The target was the LPS-assembly lipoprotein LptE of Sideroxyarcus emersonii: MTNLARLLLLAATLSLAACGFHMRGSLASDYTFAFKSLYLKAPGETSFVAQLRRQIKAYKIPIAASPDQADVILEVVSEQPSKQILSLNSLGRVQEYQLFYRVSIRAYDNNQVDWLPADKIILSRILPYDDTQILADMQQEAMLNADMVRDAVSQAVRRLYKAKPSAPTEQ

The starting design was a 71-residue minibinder: ESRMEKLIKMFEELMKHIAEHGPNSEEAKQMMKDFITFFVQMMQDDYGFSSEQTQKMLEILVKMLKELISQ

Computed backbone of the complex, before any changes:
């Protein structure tokens, strides 16, 4: 085994040891949701979808195997990360990027009643950039993107908590 | 293949590339970005670490990368 493989095993071991202290990190809140089960419809298993699924499970909401078995269908309509130049320094090099994360969700039931109309969660962060410190830039960019995904999940859950069926058409 | 096994493979491929071509190629930079991004996602998606905990682990990982590259 190489010295590189030994150092990777040490890093992995340290990461796993730290995991044990945080496994109680589900701050279970007894939010009262207006529905009892949910089907999560998404085009793929992204970080947003994975974390959203985790949060839904933490609130003890069963995730149905098919839309037919769910009270509500939560659809992730789109996810759009982007990055654009925000500013240049006096040498014409990038000084700051602006990072964006846009996600659209909606919720409806099997009777085609809307519970949450399609709505966008739009987040941004500023990434200070220094082309002489590439690893530090990569570290900060990864953390800012992950923070936006976490924030987007939190906002999605809050909207889901407030979700209610549209006014009934018959009484 | 587990997410941990994929991370280890990404690290091995990165280190092999750096040994053969140096750390300053555009390919090496993209491999470092992919590795760091995947690590952050794995910590938060699979293990549920907070941003503060993930940042502390990432700082350690990046410090180790810098030391390995400088050798």
């Amino acid at each position: 085994m190489t010295n590189l493989a030994r150092l990777l095993l040490l890093a992995a071991t340290l990461s796993l040891a730290a995991c044990g202290f945080h496994m109680r990190g589900s701050l279970a809140s007894d939010y009262t949701f207006a529905f009892k089960s949910l089907y999560l419809k998404a085009p793929g298993e992204t970080s947003f979808v994975a974390q959203l699924r985790r949060q839904i499970k933490a609130y003890k909401i069963p995730i149905a195997a098919s839309p037919d078995q769910a009270d509500v269908i939560l659809e992730v309509v789109s996810e759009q990360p982007s990055k654009q130049i925000l500013s240049l320094n006096s040498l014409g090099r990038v000084q700051e990027y602006q990072l964006f994360y846009r996600v659209s969700i909606r919720a409806y039931d099997n009777n085609q009643v809307d519970w949450l109309p399609a709505d966008k969660i739009i987040l941004s962060r500023i990434l200070p950039y220094d082309d002489t410190q590439i690893l530090a830039d990569m570290q900060q960019e990864a953390m800012l993107n992950a923070d936006m995904v976490r924030d987007a999940v939190s906002q999605a859950v809050r909207r889901l908590y407030k979700a209610k069926p549209s006014a009934p058409t018959e009484q | 293949e587990s997410r941990m096994e994929k991370l280890i493979k990404m690290f091995e491929e990165l280190m092999k590339h750096i040994a053969e071509h140096g750390p300053n190629s555009e390919e090496a930079k993209q491999m470092m970005k992919d590795f760091i991004t995947f690590f952050v996602q794995m910590m938060q998606d699979d293990y549920g670490f907070s941003s503060e905990q993930t940042q502390k682990m990432l700082e350690i990982l990046v410090k180790m990368l810098k030391e390995l590259i400088s050798q």

The binder's second and third helices lay against a target helix bearing Leu135, Met138, Gln139, Ala142 and Met143. Polar contacts flanked this largely hydrophobic surface, involving target Glu141 and Arg150 and, on another helix, Ser47, Gln51 and Arg54. All structures and binding effects were computed rather than measured, and may be mistaken.

## Step 1: Position 45

Carrying the edit of aspartate 45 to glutamate, the binder was predicted to interact far more weakly than the starting design. Asp45 had hydrogen-bonded to target Ser47 and Gln51, rested against Ala50 and made a backbone hydrogen bond with Arg54. The variant could not be placed reliably on the target. Since glutamate keeps the charge but adds a methylene group, this polar site probably required the shorter reach of aspartate.

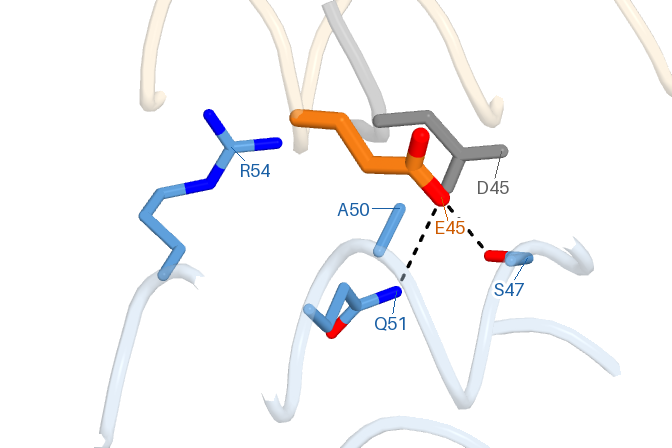
Aspartate 45 to glutamate, with the old side chain in gray, the new one in orange, and target Ser47, Ala50, Gln51 and Arg54 in blue. Dashes in these pictures mark polar contacts in a single prediction; the discussion ignores those that don't recur across predictions.

## Step 2: Position 58

The next edit was leucine 58 to aspartate, and predicted binding worsened sharply. Leu58 had nestled against target Gln139 and Met143, whereas the variant gave no dependable complex. A short carboxylate would presumably lose that packing and be costly to bury beside a methionine. Leucine was retained.

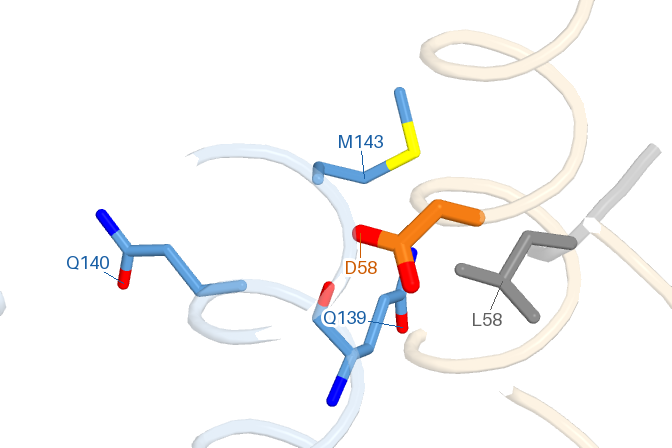
Leucine 58 to aspartate, overlaid on the earlier design's pose, with target Gln139, Gln140 and Met143.

## Step 3: Positions 32 and 41

With methionine 32 to phenylalanine and glutamine 41 to aspartate, the binder was expected to bind much less tightly than the starting design. Met32 had lain against target Leu135 and Met138, while Gln41 only grazed Ser47. No convincing binding mode remained, and both edits were dropped. A rigid ring may have fitted poorly where flexible methionine had sat, but the added charge could also have been responsible.

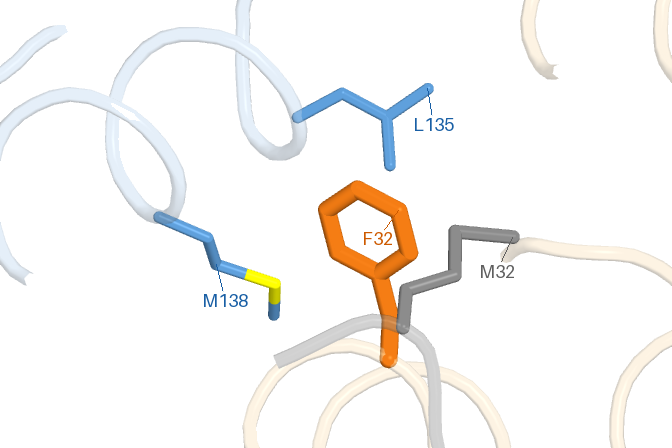
Methionine 32 to phenylalanine, with target Leu135 and Met138.

## Step 4: Positions 39 and 62

Changing phenylalanine 39 to tryptophan and valine 62 to threonine was a large loss for predicted binding, so the starting design stood. Phe39 had made no consistent target contact, and Val62 had leaned on target Gln139. The variant's placement was uncertain. The larger ring might have disturbed the binder's own packing, or threonine's hydroxyl might have been poorly tolerated at the interface.

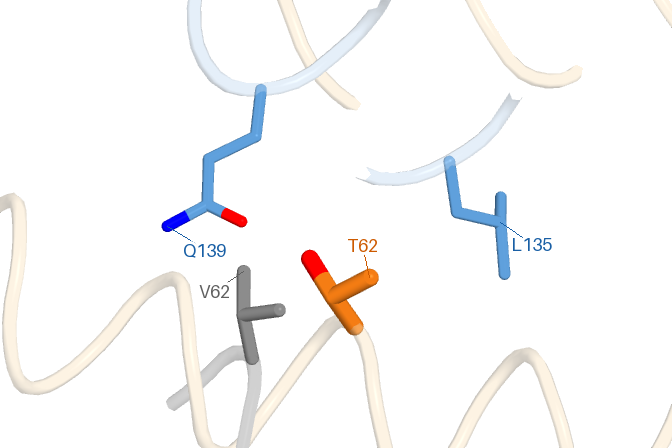
Valine 62 to threonine, with target Leu135 and Gln139.

## Step 5: Position 59

Carrying glutamate 59 to asparagine, the binder formed a stronger modelled interaction than the starting design. Glu59 had scarcely reached target Gln139, but Asn59 hydrogen-bonded to it. A neutral amide can both donate and accept hydrogen bonds, which plausibly suited the glutamine opposite. This variant became the best design so far.

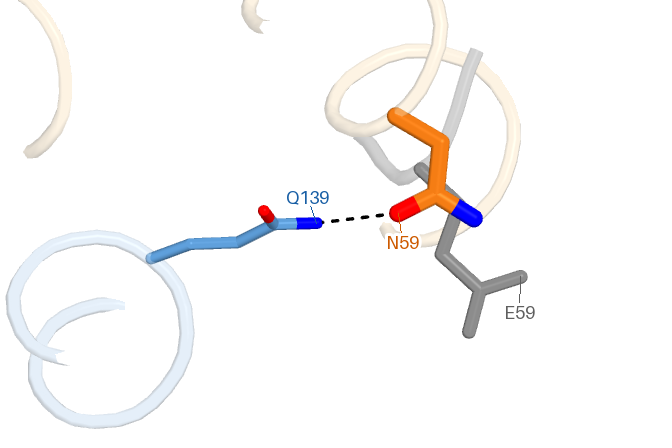
Glutamate 59 to asparagine, with target Gln139.

## Step 6: Positions 7 and 44

This step combined leucine 7 to phenylalanine with glutamine 44 to isoleucine, and predicted binding improved. Neither residue at position 7 held a steady target contact at this stage. Position 44 lost a hydrogen bond to target Arg150, kept a backbone hydrogen bond with Arg54 and gained packing against Gln51. Nonpolar packing may have been worth more than the lost bond, although neither edit was tested alone. Both were carried forward.

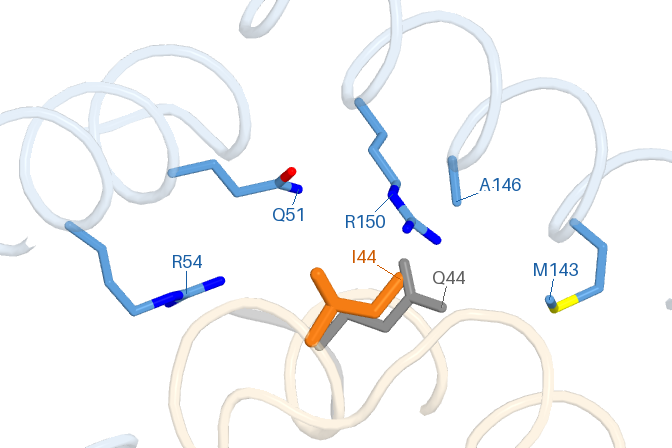
Glutamine 44 to isoleucine, with target Gln51, Arg54, Met143, Ala146 and Arg150.

## Step 7: Positions 7 and 54

With phenylalanine 7 to valine and threonine 54 to phenylalanine, the binder was expected to bind far less tightly than the best design so far. Thr54 had sat against target Met143, while Phe7 had lacked a regular partner on the target. The variant found no reliable orientation and was discarded. A bulky ring at 54 may have crowded the interface, or valine, a poor helix former, may have unsettled the binder's first helix.

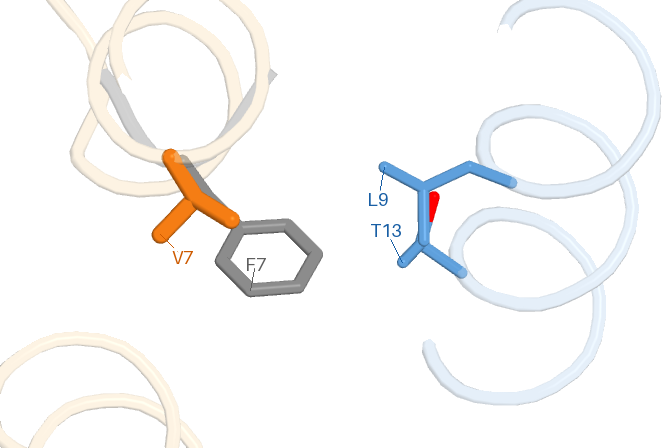
Phenylalanine 7 to valine, overlaid on the earlier design's pose, with target Leu9 and Thr13.

## Step 8: Positions 12 and 68

Changing glutamate 12 to methionine and leucine 68 to tyrosine was roughly neutral for predicted binding. Neither original residue had engaged the target consistently, nor did Met12. Tyr68 brushed target Asn3, and binder Leu65 gained packing against target Leu135. These additions apparently counted for little, and the edits were not kept.

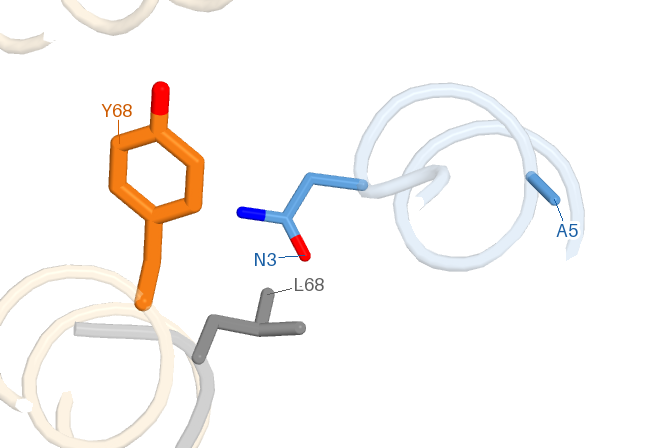
Leucine 68 to tyrosine, with target Asn3 and Ala5.

## Step 9: Positions 58 and 59

Carrying leucine 58 to glutamate and asparagine 59 to lysine, the binder formed a far weaker computed interaction than the best design so far. Leu58 had contacted target Gln139 and Met143, and Asn59 had hydrogen-bonded to that same glutamine. The charged pair yielded no trustworthy complex and was rejected. As in step 2, an acid at 58 appeared unsuitable, though the lysine may have contributed.

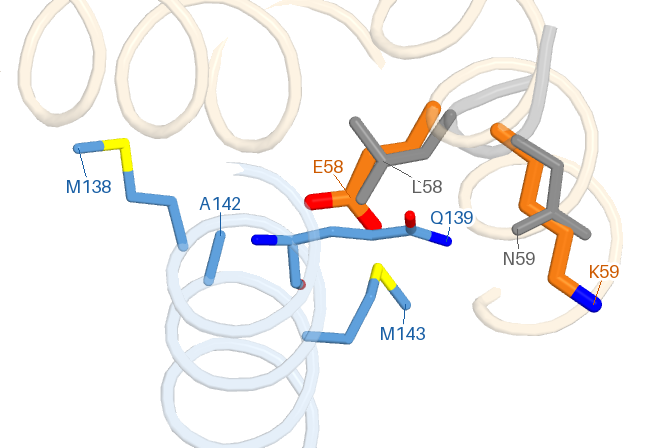
Leucine 58 to glutamate and asparagine 59 to lysine, with target Met138, Gln139, Ala142 and Met143.

## Step 10: Position 47

Here the edit was tyrosine 47 to isoleucine, and predicted binding held about level. A glancing contact with target Phe21 gave way to packing against Ala18. One small hydrophobic contact seemed to substitute for another, and Tyr47 stayed.

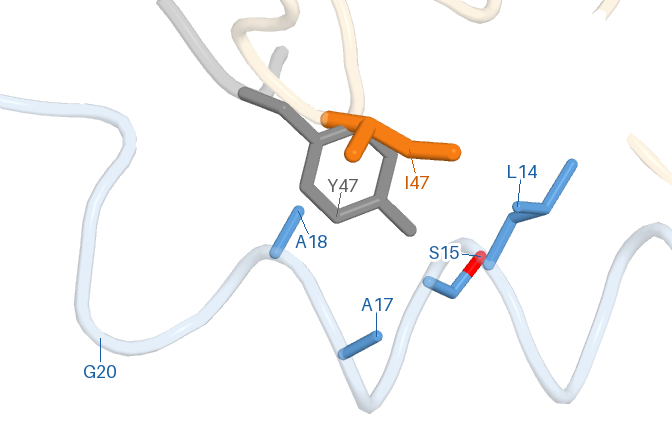
Tyrosine 47 to isoleucine, with target Leu14, Ser15, Ala17, Ala18 and Gly20.

## Step 11: Position 53

With glutamine 53 to glutamate, the binder was expected to bind about as tightly as the best design so far. Neither side chain made a lasting target contact, so the new charge probably had little to act on. The edit was not adopted.

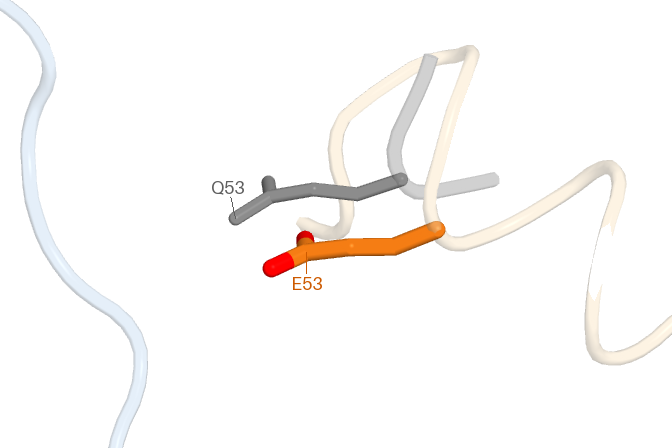
Glutamine 53 to glutamate, with no target residue near enough to be drawn.

## Step 12: Positions 51 and 57

Changing serine 51 to leucine and methionine 57 to glutamine was a gain for predicted binding. Ser51 had hydrogen-bonded to target Arg150, whereas Leu51 spread across Met143, Ala146, Asp147 and Arg150. Position 57 went from no stable contact to a light touch on target Ala17. Leucine can pack against the carbon portions of even charged side chains, which offered a plausible explanation, but the two edits were not separated. Both entered the best design so far.

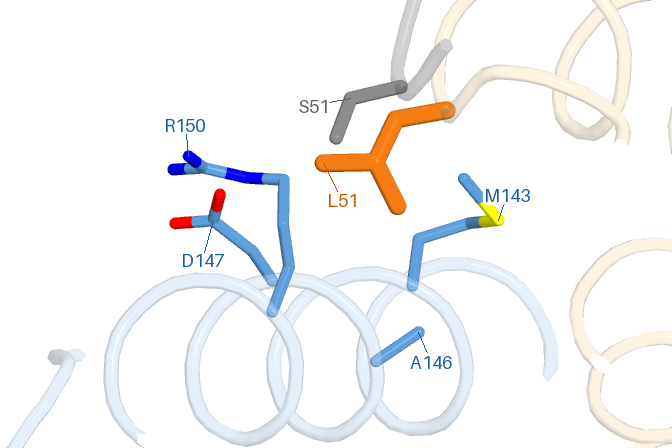
Serine 51 to leucine, with target Met143, Ala146, Asp147 and Arg150.

## Step 13: Positions 51 and 64

Carrying leucine 51 to lysine and methionine 64 to tyrosine, the binder formed a weaker modelled interaction than the best design so far. Lys51 lost the leucine's packing and brought a positive charge close to target Arg150. Met64 had rested on target Arg6, while Tyr64 only skimmed Ala5 and Leu8. Repulsion and lost packing probably outweighed a new contact between binder Gln41 and target Ser47, although each edit's share was unknown. Neither was kept.

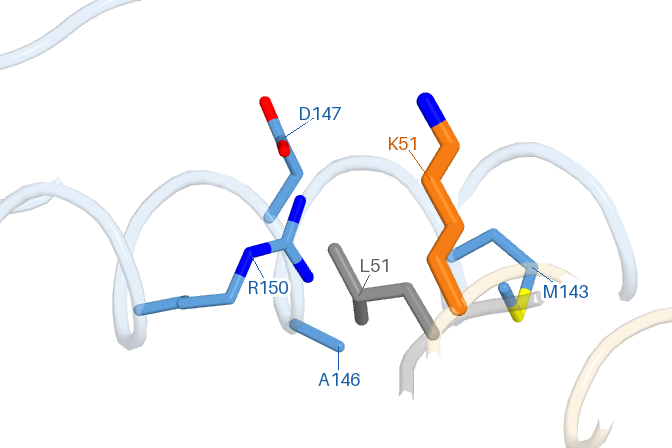
Leucine 51 to lysine, with target Met143, Ala146, Asp147 and Arg150.

## Step 14: Position 37

When threonine 37 was changed to tryptophan, predicted binding stayed much the same. Thr37 had hardly met target Ala142, whereas Trp37 covered Ala142, Asn145 and Ala146. Binder Lys29 also gained contact with target Met138, but binder Lys33 lost its salt bridge to target Glu141. The gains and the loss may have cancelled, and threonine remained.

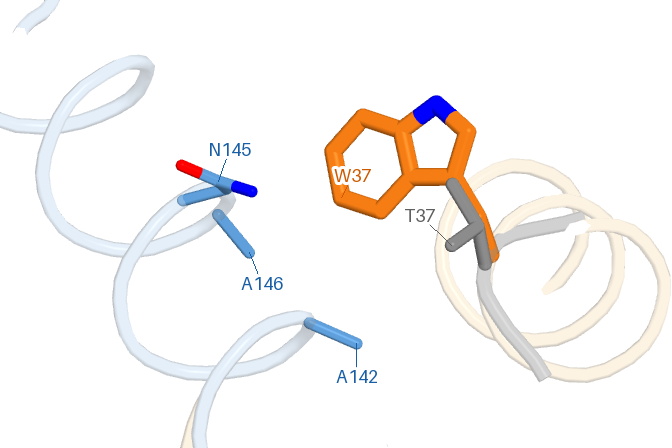
Threonine 37 to tryptophan, with target Ala142, Asn145 and Ala146.

## Step 15: Position 51

With leucine 51 to methionine, the binder was expected to bind about as tightly as the best design so far. Like leucine, Met51 lay against target Met143, Ala146, Asp147 and Arg150, suggesting that this patch accepted either hydrophobic side chain. Leucine was retained.

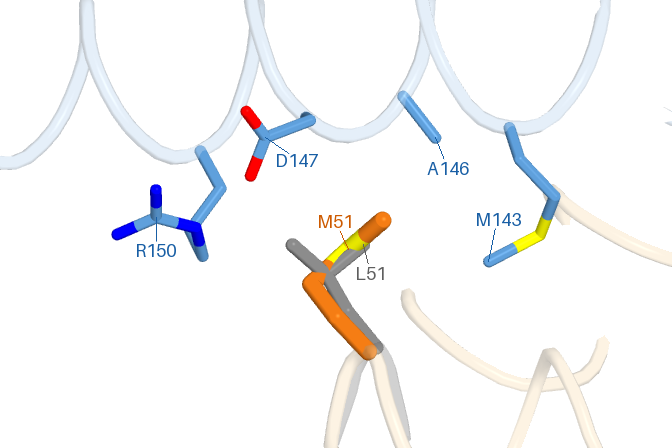
Leucine 51 to methionine, with target Met143, Ala146, Asp147 and Arg150.

## The resulting design and the target's preferences

The best design overall had this sequence: ESRMEKFIKMFEELMKHIAEHGPNSEEAKQMMKDFITFFVQMMIDDYGFSLEQTQKQLNILVKMLKELISQ

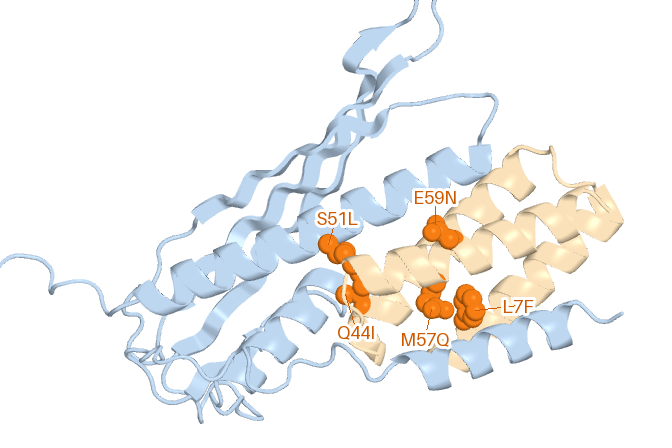
The final complex, with the target in pale blue, the binder in pale orange and the side chains that differ from the start as orange spheres.

This design carried Phe7, Ile44, Leu51, Gln57 and Asn59. Its interface was modelled with confidence, and its predicted binding was far better than at the start. It also engaged the target's N-terminal helical region, with binder Phe7, Ile8 and Phe11 against target Leu7, binder Leu61 against Leu10, and binder Met43 against Leu14.

The predictions favored hydrophobic coverage of the target helix from Leu135 to Arg150, supplied by binder Met32, Ile36, Val40, Leu58 and Val62, with leucine or methionine at 51. Around this they favored short polar side chains, namely aspartate at 45 for target Ser47 and Gln51 and asparagine at 59 for target Gln139, as well as isoleucine at 44 in combination with phenylalanine at 7. They argued against lengthening Asp45 or placing an acid at 58. Paired edits also cast doubt on lysine near target Arg150 and on aromatic rings at binder positions 32 and 54.